# Side-chain substitutions in a minibinder against a HicB family antitoxin

The target is a type II toxin-antitoxin system HicB family antitoxin from Betaproteobacteria.

Target sequence: MYYPAQFTPAKEGGFVVTFRDLPEAITQGDNLTEAREMAVDVLLSTINFYLEEKYPVPLPSQAQEGEQLIKLPTSISAKVLLLNEMLNQEIGKVKPKTIK

Starting binder sequence: SNLSRNQKRVVRIADAFDDVIDRKGAGELTPRQFKIATKRFKILMRRIGKKSNAKDSRFLLRTFRRVMRRVRAYQ

Backbone model:
């Protein structure tokens, strides 16, 4: 599972990294290599918050021009899909955190 | 500009988080998303502070206080 990330050059050098699907996932790096490493870290930590809280995980959108794809590890991707499937069976009439 | 490496990192994070605050004000983030983004901002600033000399730490604290005043406007 891959989430698109925007790498925005900063005036003072380096990059800010943001995720359209996860507006709370923000990080930065002094160069693209560091910024990409930090993007992997912030993606994983942000998704883990959703999994711990048992809250519906925003799924990745299609990448727009200029966005880079950041991989979510396969084992975590499986947990995301399982949680969302369980919650989806209840979403039609109740809040997502109502789980059997 | 003559900003140190750590001062450049502080400005980058603060400018990015100022945009998040603007989006919260525009109704584009849930309260939960804003709480998590604020926690992330604090973590990133703390990481810079651990590697900062006294001058960079004063720069960081001034910037942090400015941003946190904006955050408190939504609490």
């Amino acid at each position: 599972m891959y989430y698109p990330a925007q790498f925005t050059p900063a005036k003072e050098g380096g990059f800010v990294v943001t995720f359209r699907d996860l507006p709370e996932a923000i990080t930065q790096g002094d160069n693209l290599t560091e910024a990409r490493e930090m993007a992997v870290d912030v993606l994983l930590s942000t998704i883990n918050f959703y999994l711990e809280e048992k809250y519906p995980v925003p799924l990745p959108s299609q990448a727009q021009e200029g966005e880079q794809l950041i991989k979510l590890p396969t084992s975590i991707s499986a947990k995301v899909l399982l949680l969302n499937e369980m919650l989806n069976q209840e979403i039609g009439k109740v809040k997502p955190k109502t789980i059997k | 500009s003559n900003l140190s490496r750590n001062q450049k990192r502080v400005v980058r994070i603060a400018d990015a988080f100022d945009d998040v605050i603007d989006r919260k004000g525009a109704g584009e983030l849930t309260p939960r998303q804003f709480k998590i983004a604020t926690k992330r901002f604090k973590i990133l600033m703390r990481r810079i502070g651990k590697k900062s000399n006294a001058k960079d730490s004063r720069f960081l604290l001034r910037t942090f206080r400015r941003v946190m005043r904006r955050v408190r406007a939504y609490q």

Every structure and outcome here is a prediction, and none comes from measurement.

## 1. R23->Y and Q33->K

The starting binder is the first baseline. Its R23, which grazes target P23, becomes tyrosine, and its Q33, which rests against that proline, becomes lysine. The pair is predicted to be very harmful. No reliable binding pose emerges, and the two effects cannot be separated.

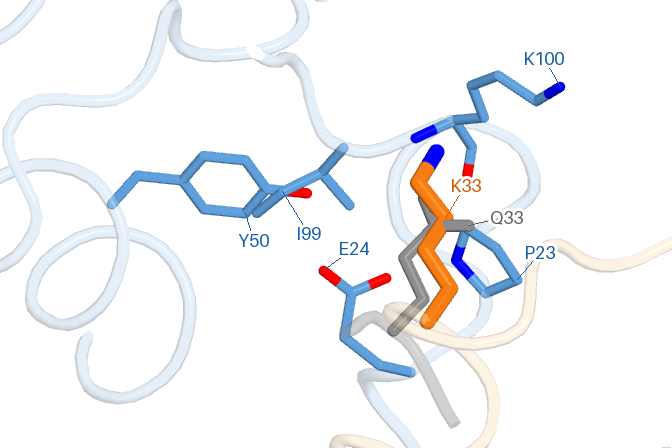
Q33->K near target P23, E24 and Y50, with the old side chain gray, the new one orange and target residues blue. Here and below, any dashes link polar atoms that lie close in one sampled model; the description keeps to bonds found in a majority of the models.

## 2. R9->N and R32->I

Binder R9 lies against target Q28 and forms a salt bridge with D30, while binder R32 touches target Y55. Replacing both lowers predicted affinity. The variant cannot be placed with confidence; losing the salt bridge may contribute, but either substitution could be responsible.

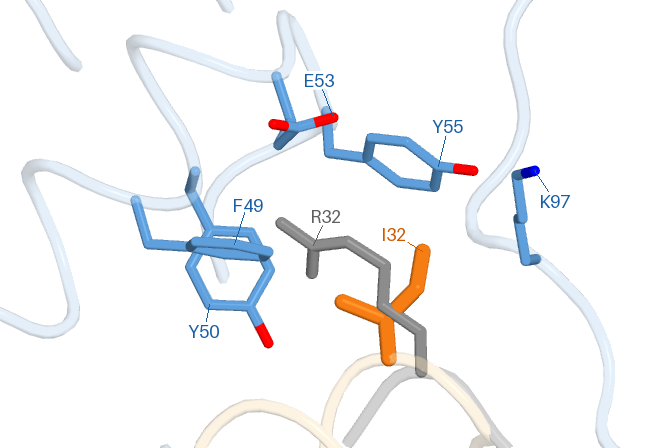
R32->I with target F49, Y50, E53 and Y55.

## 3. L29->H

Histidine replaces L29, a binder loop residue that leans on target P23. The calculation strongly disfavors this variant and finds no dependable pose. A polar imidazole is probably a poor partner for the hydrocarbon ring of proline.

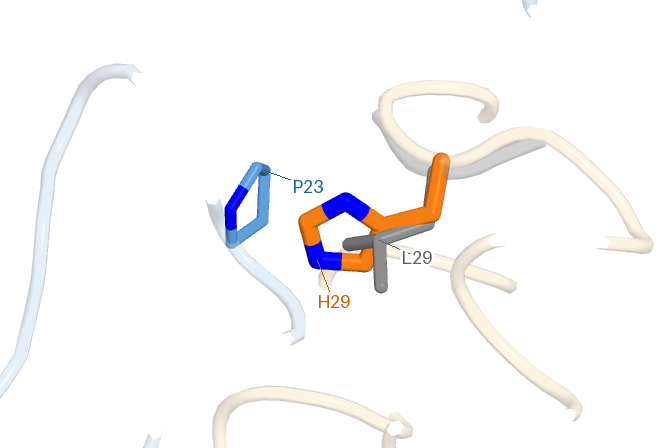
L29->H beside target P23.

## 4. R72->K

R72, in binder helix 3, has no lasting contact with the target. Lysine here is predicted to be harmless and is equally unengaged. Binder R32 picks up a salt bridge to target E53 without evident benefit, and the baseline stays.

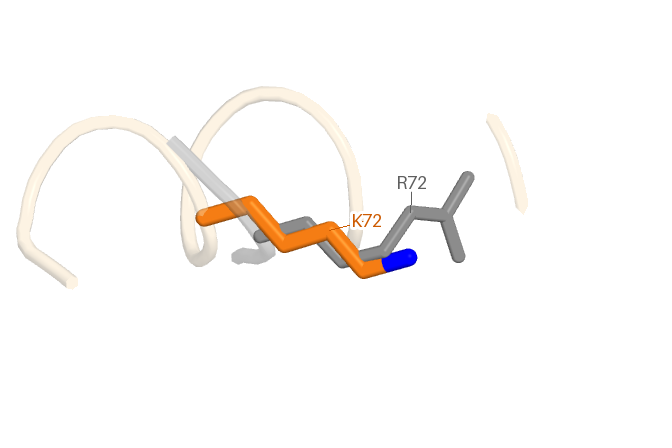
R72->K, with no target residue close enough to draw.

## 5. R32->K and L44->M

In binder helix 2, R32 meets target Y55, and L44 only brushes target I26 and T27. Predicted affinity is essentially unchanged by the pair, so neither substitution is kept. K32 shifts to target F49, M44 remains marginal, and binder R40 gains a hydrogen bond to target S45. Conserving charge and hydrophobicity plausibly explains the tolerance.

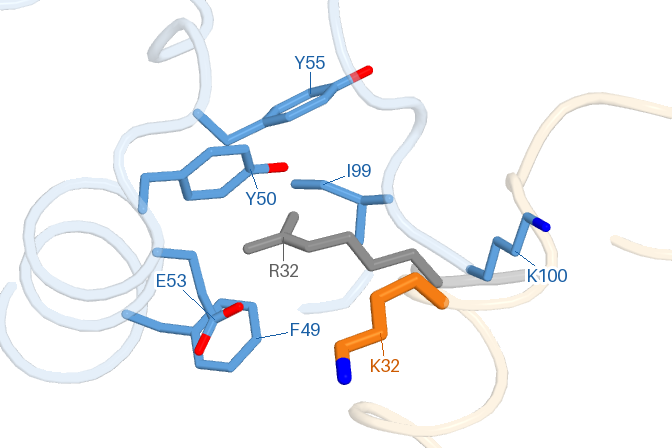
R32->K with target F49, Y50, E53 and Y55.

## 6. L29->F

The binder's loop leucine, in contact with target P23, now becomes phenylalanine. The modelled interface improves, and this variant becomes the baseline. F29 keeps the proline contact, while binder R32 also reaches target F49. Aromatic faces often sit well against proline rings, which may be the advantage here.

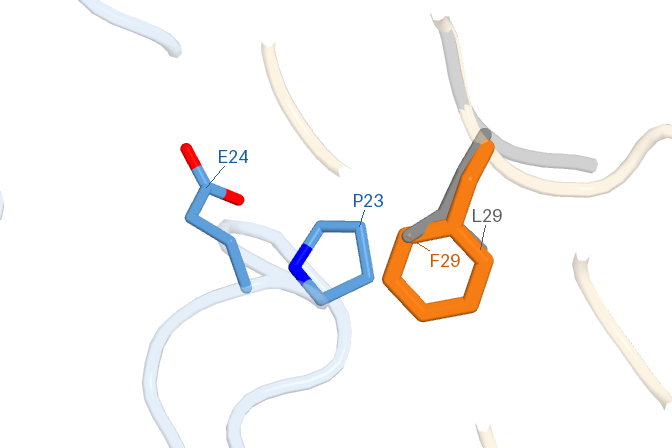
L29->F beside target P23 and E24.

## 7. L44->Q

Glutamine replaces binder L44, which skims target I26 and T27. This is predicted to impair binding severely. Yet Q44 makes a hydrogen bond to the I26 backbone, and binder R9 and R12 gain contacts too. The contacts do not explain the loss, although stripping water from an amide may carry a cost.

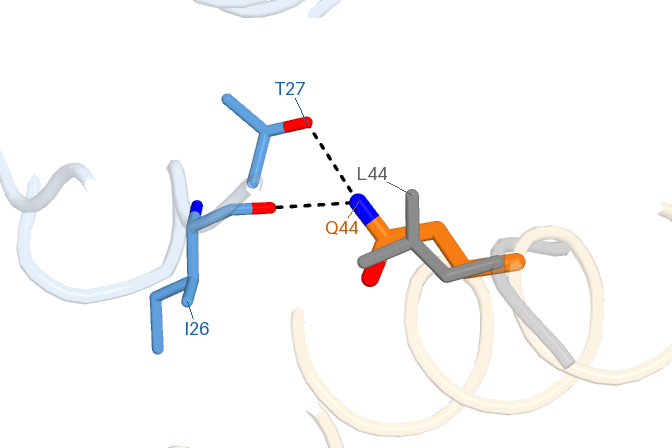
L44->Q beside target I26 and T27.

## 8. A37->K

The small A37 of binder helix 2 sits against target E24. With lysine there, predicted affinity is much lower. K37 forms a salt bridge with E24 and a hydrogen bond to target Y50, but the binder adopts a different pose. The original arrangement probably lacks room for a long side chain, however complementary its charge.

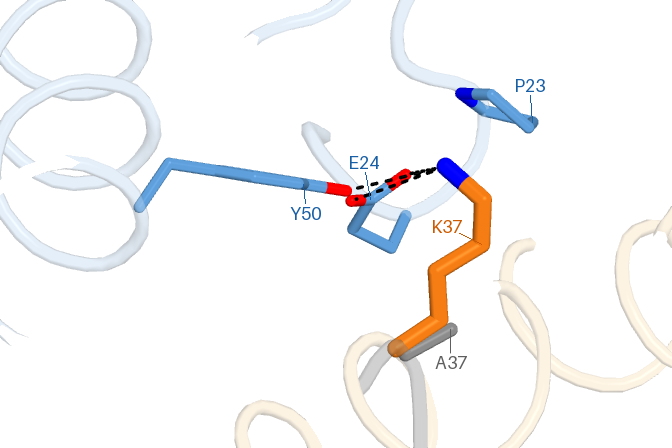
A37->K near target P23, E24 and Y50, with the old binder laid onto the new pose.

## 9. F29->R

Arginine takes the place of the binder's aromatic ring against target P23. The modelled interface deteriorates sharply, leaving no trustworthy pose. Taken with leucine, histidine and phenylalanine, this suggests that position 29 needs a nonpolar side chain.

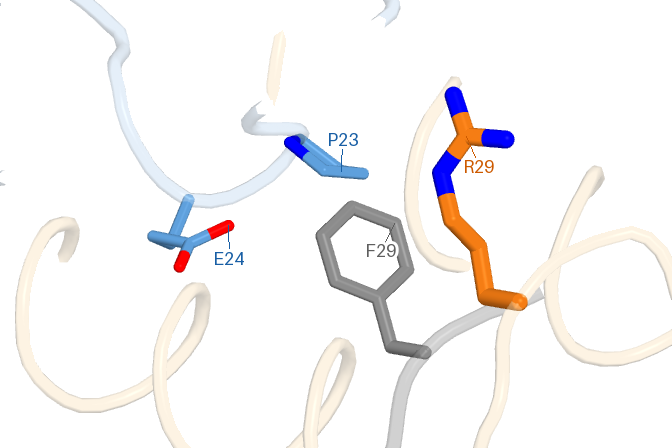
F29->R beside target P23 and E24.

## 10. I36->R

I36, in binder helix 2, nestles against target E24 and F49. Arginine is disfavored by the calculation. It makes salt bridges to target E24 and E53 and a hydrogen bond to Y50, but binder positions 32 and 36 both lose touch with F49. The new polar bonds apparently fail to repay the lost hydrophobic packing.

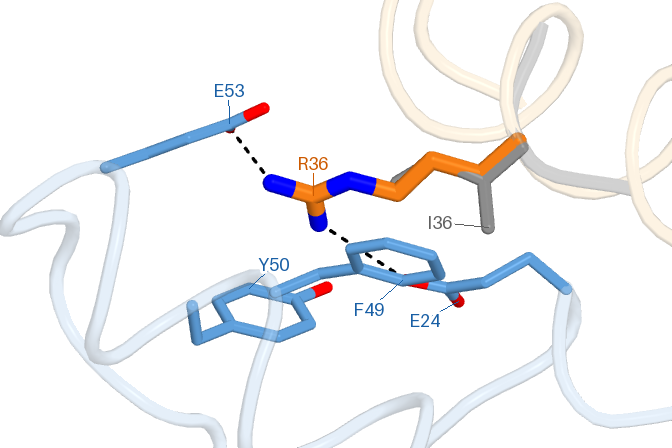
I36->R with target E24, F49, Y50 and E53.

## 11. I36->N

The same isoleucine, against target E24 and F49, becomes asparagine. The substitution is predicted to be harmful. N36 retains both neighbors, although binder R32 leaves F49 and binder R9 gains a salt bridge to target E34. An amide likely covers an aromatic surface less favorably than a hydrocarbon does.

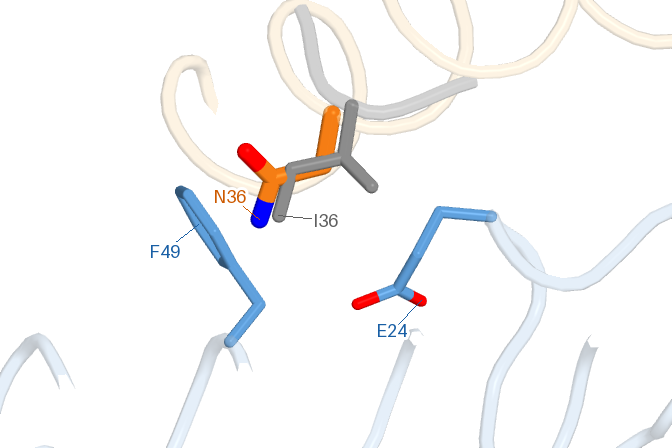
I36->N beside target E24 and F49.

## 12. R32->L and R40->L

Leucines replace binder R32, which touches target F49 and Y55, and binder R40, which touches target V42. Predicted affinity is much higher, and both enter the baseline. L32 contacts target Y50, E53 and Y55, while L40 spans V42 and F49. Binder helix 1 also adjusts: R9 pairs with target E34, and A16 and V20 lose their contacts. Leucine plausibly suits this largely nonpolar patch better than arginine, though this variant cannot apportion the credit.

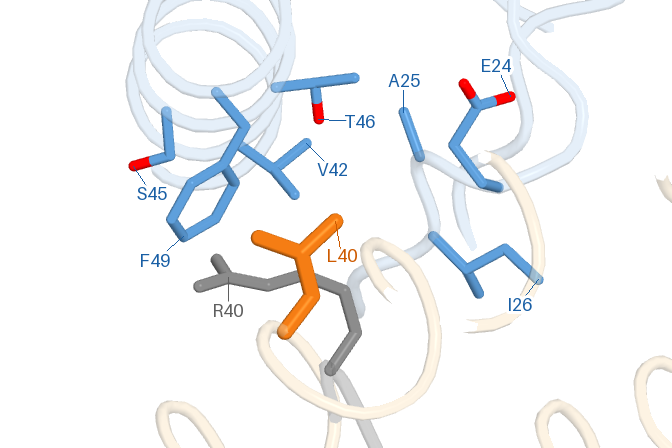
R40->L among target residues including V42, S45, T46 and F49.

## 13. R9->L and I36->S

Binder R9 now touches target Q28 and pairs with D30 and E34, while binder I36 lies against target E24, F49 and Y50. Substituting both is predicted to impair binding greatly, and the pose becomes uncertain. The cause could be lost charge pairing, lost hydrophobic bulk or both.

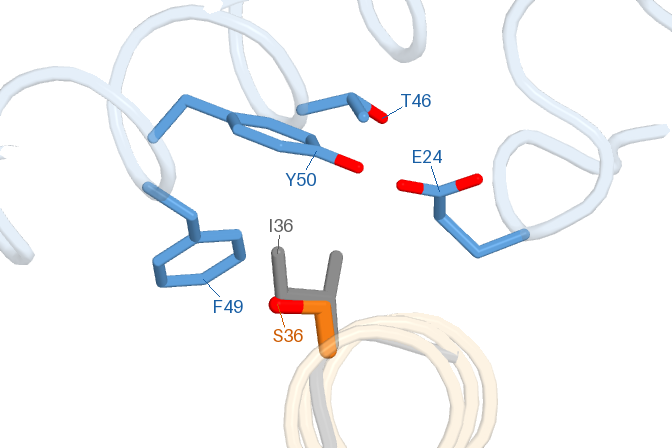
I36->S near target E24, T46, F49 and Y50, with the variant laid onto the earlier design's pose.

## 14. L32->G

Glycine removes the binder side chain that meets target Y50, E53 and Y55. Predicted affinity hardly moves, and the baseline keeps leucine. G32 only grazes Y55, though new contacts may compensate, including binder I36 with Y55 and binder K39 with E53. Since L32 seems dispensable, L40 is the likelier source of the gain in variant 12.

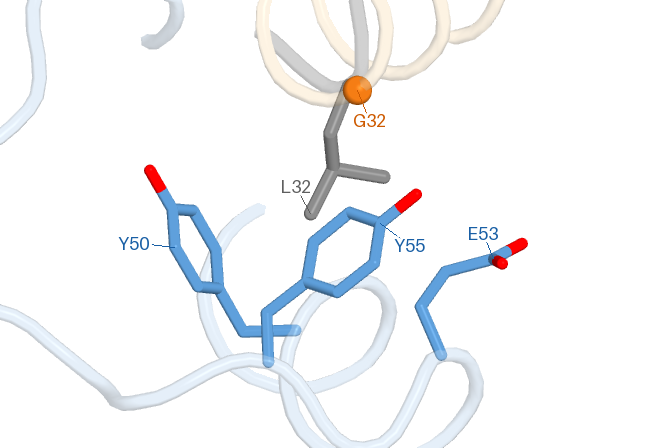
L32->G with target Y50, E53 and Y55.

## 15. R12->W

R12, in binder helix 1, lies across target A10, E12, G14, V16 and Q28. It makes hydrogen bonds to Q28 and the G13 backbone, a backbone hydrogen bond with E12, and a salt bridge to D30. Tryptophan is strongly disfavored by the calculation. It still touches A10, G13, V16 and Q28 but makes none of those polar bonds, suggesting that bulk cannot replace the guanidinium group.

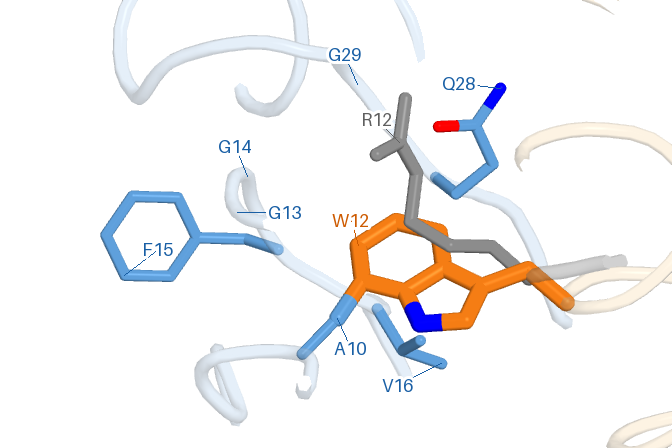
R12->W among target residues including A10, G13, V16 and Q28.

## 16. V11->I

Binder V11, next to target E12, grows by a carbon. The change is predicted to be harmless but is not carried forward. I11 touches the same glutamate, so the added bulk seems to find nothing new to cover.

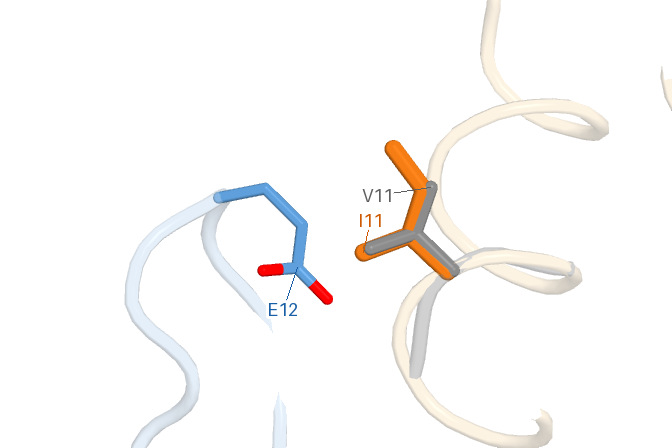
V11->I beside target E12.

## 17. L32->Y and L40->K

Binder L32 rests on target Y50, E53 and Y55, and binder L40 on target V42 and F49. With tyrosine and lysine in their places, the modelled interface deteriorates greatly. Y32 moves to F49, while K40 leaves that ring and forms a hydrogen bond to target S45. Binder K35 also loses its salt bridge to E53. Returning charge to position 40 is a plausible cause, but tyrosine may share the blame.

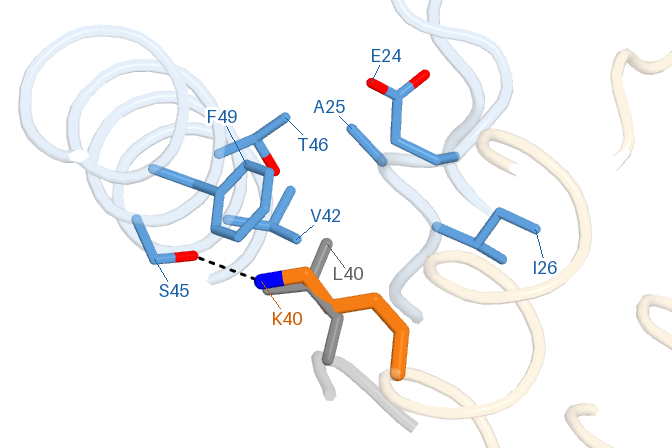
L40->K among target residues including V42, S45 and F49.

## 18. L44->Q

Binder L44, which in this baseline lies against target T27, again becomes glutamine. The substitution is predicted to improve binding and joins the baseline. Q44 bonds to the target I26 backbone as in variant 7, but now also rests on T27 and forms a hydrogen bond with it. Binder I13 moves from target Q28 to I26 and T27.

The two backgrounds differ only at positions 32 and 40. The leucines there may seat helix 2 so that the amide is better satisfied, turning a large predicted loss into a gain.

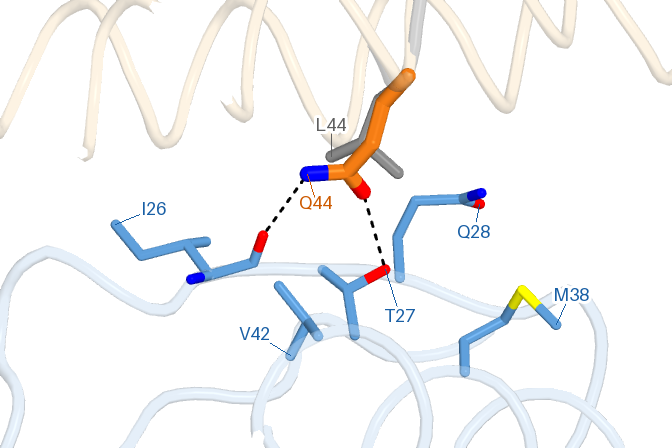
L44->Q with target I26, T27, Q28, M38 and V42.

## 19. I13->L

Binder I13, against target I26 and T27, becomes its isomer leucine. The calculation shows no clear preference, and isoleucine stays. L13 touches target Q28 instead, suggesting that this strand accepts either shape.

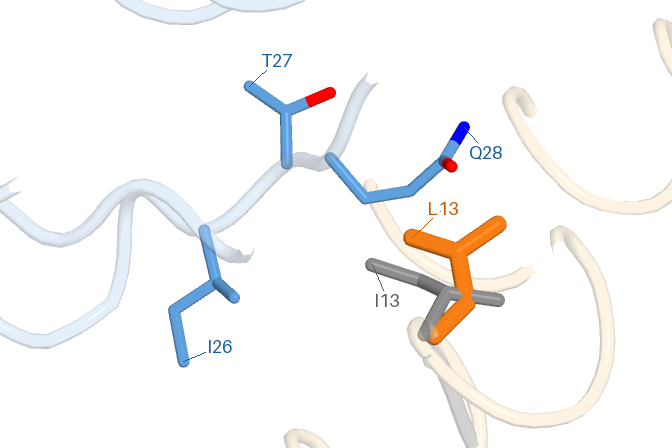
I13->L with target I26, T27 and Q28.

## The final design and what the target wants

The best design is variant 18, carrying L29->F, R32->L, R40->L and L44->Q. Its interface is modelled with confidence, and its predicted affinity is much higher than that of the starting binder.

Final binder sequence: SNLSRNQKRVVRIADAFDDVIDRKGAGEFTPLQFKIATKLFKIQMRRIGKKSNAKDSRFLLRTFRRVMRRVRAYQ

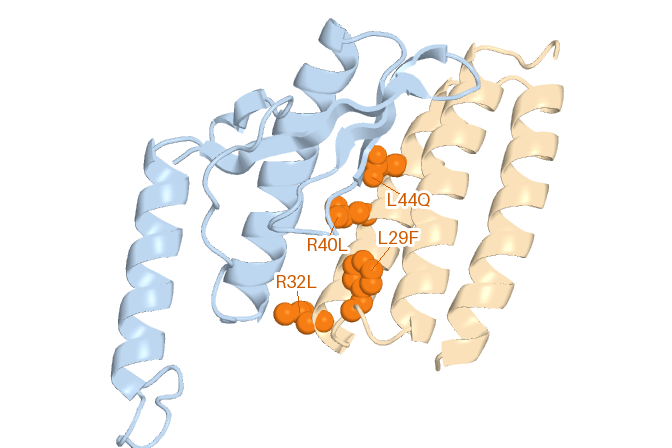
The final complex, with the target pale blue, the binder pale orange and side chains that differ from the start as orange spheres.

On binder helix 1, the predictions favor arginine at position 12, bonding to the target backbone, Q28 and D30. Binder R9, facing target D30 and E34, also seems worth keeping, although it is never changed alone.

On the loop and helix 2, they favor nonpolar side chains: phenylalanine at 29 against target P23, isoleucine at 36 against F49, and probably leucine at 40 over V42 and F49. Alanine suits position 37, where space appears tight. Glutamine at 44, bonding to target I26 and T27, is favored with L32 and L40 in place but strongly disfavored with arginines there. Binder positions 11, 13 and 72 accept conservative changes, and 32 tolerates even glycine.

The substitutions to avoid, by these predictions, are polar or charged residues at 29 and 36, lysine at 37, tryptophan at 12 and probably positive charge at 40. A new salt bridge appears to be a poor trade when it disturbs the pose or the nonpolar packing.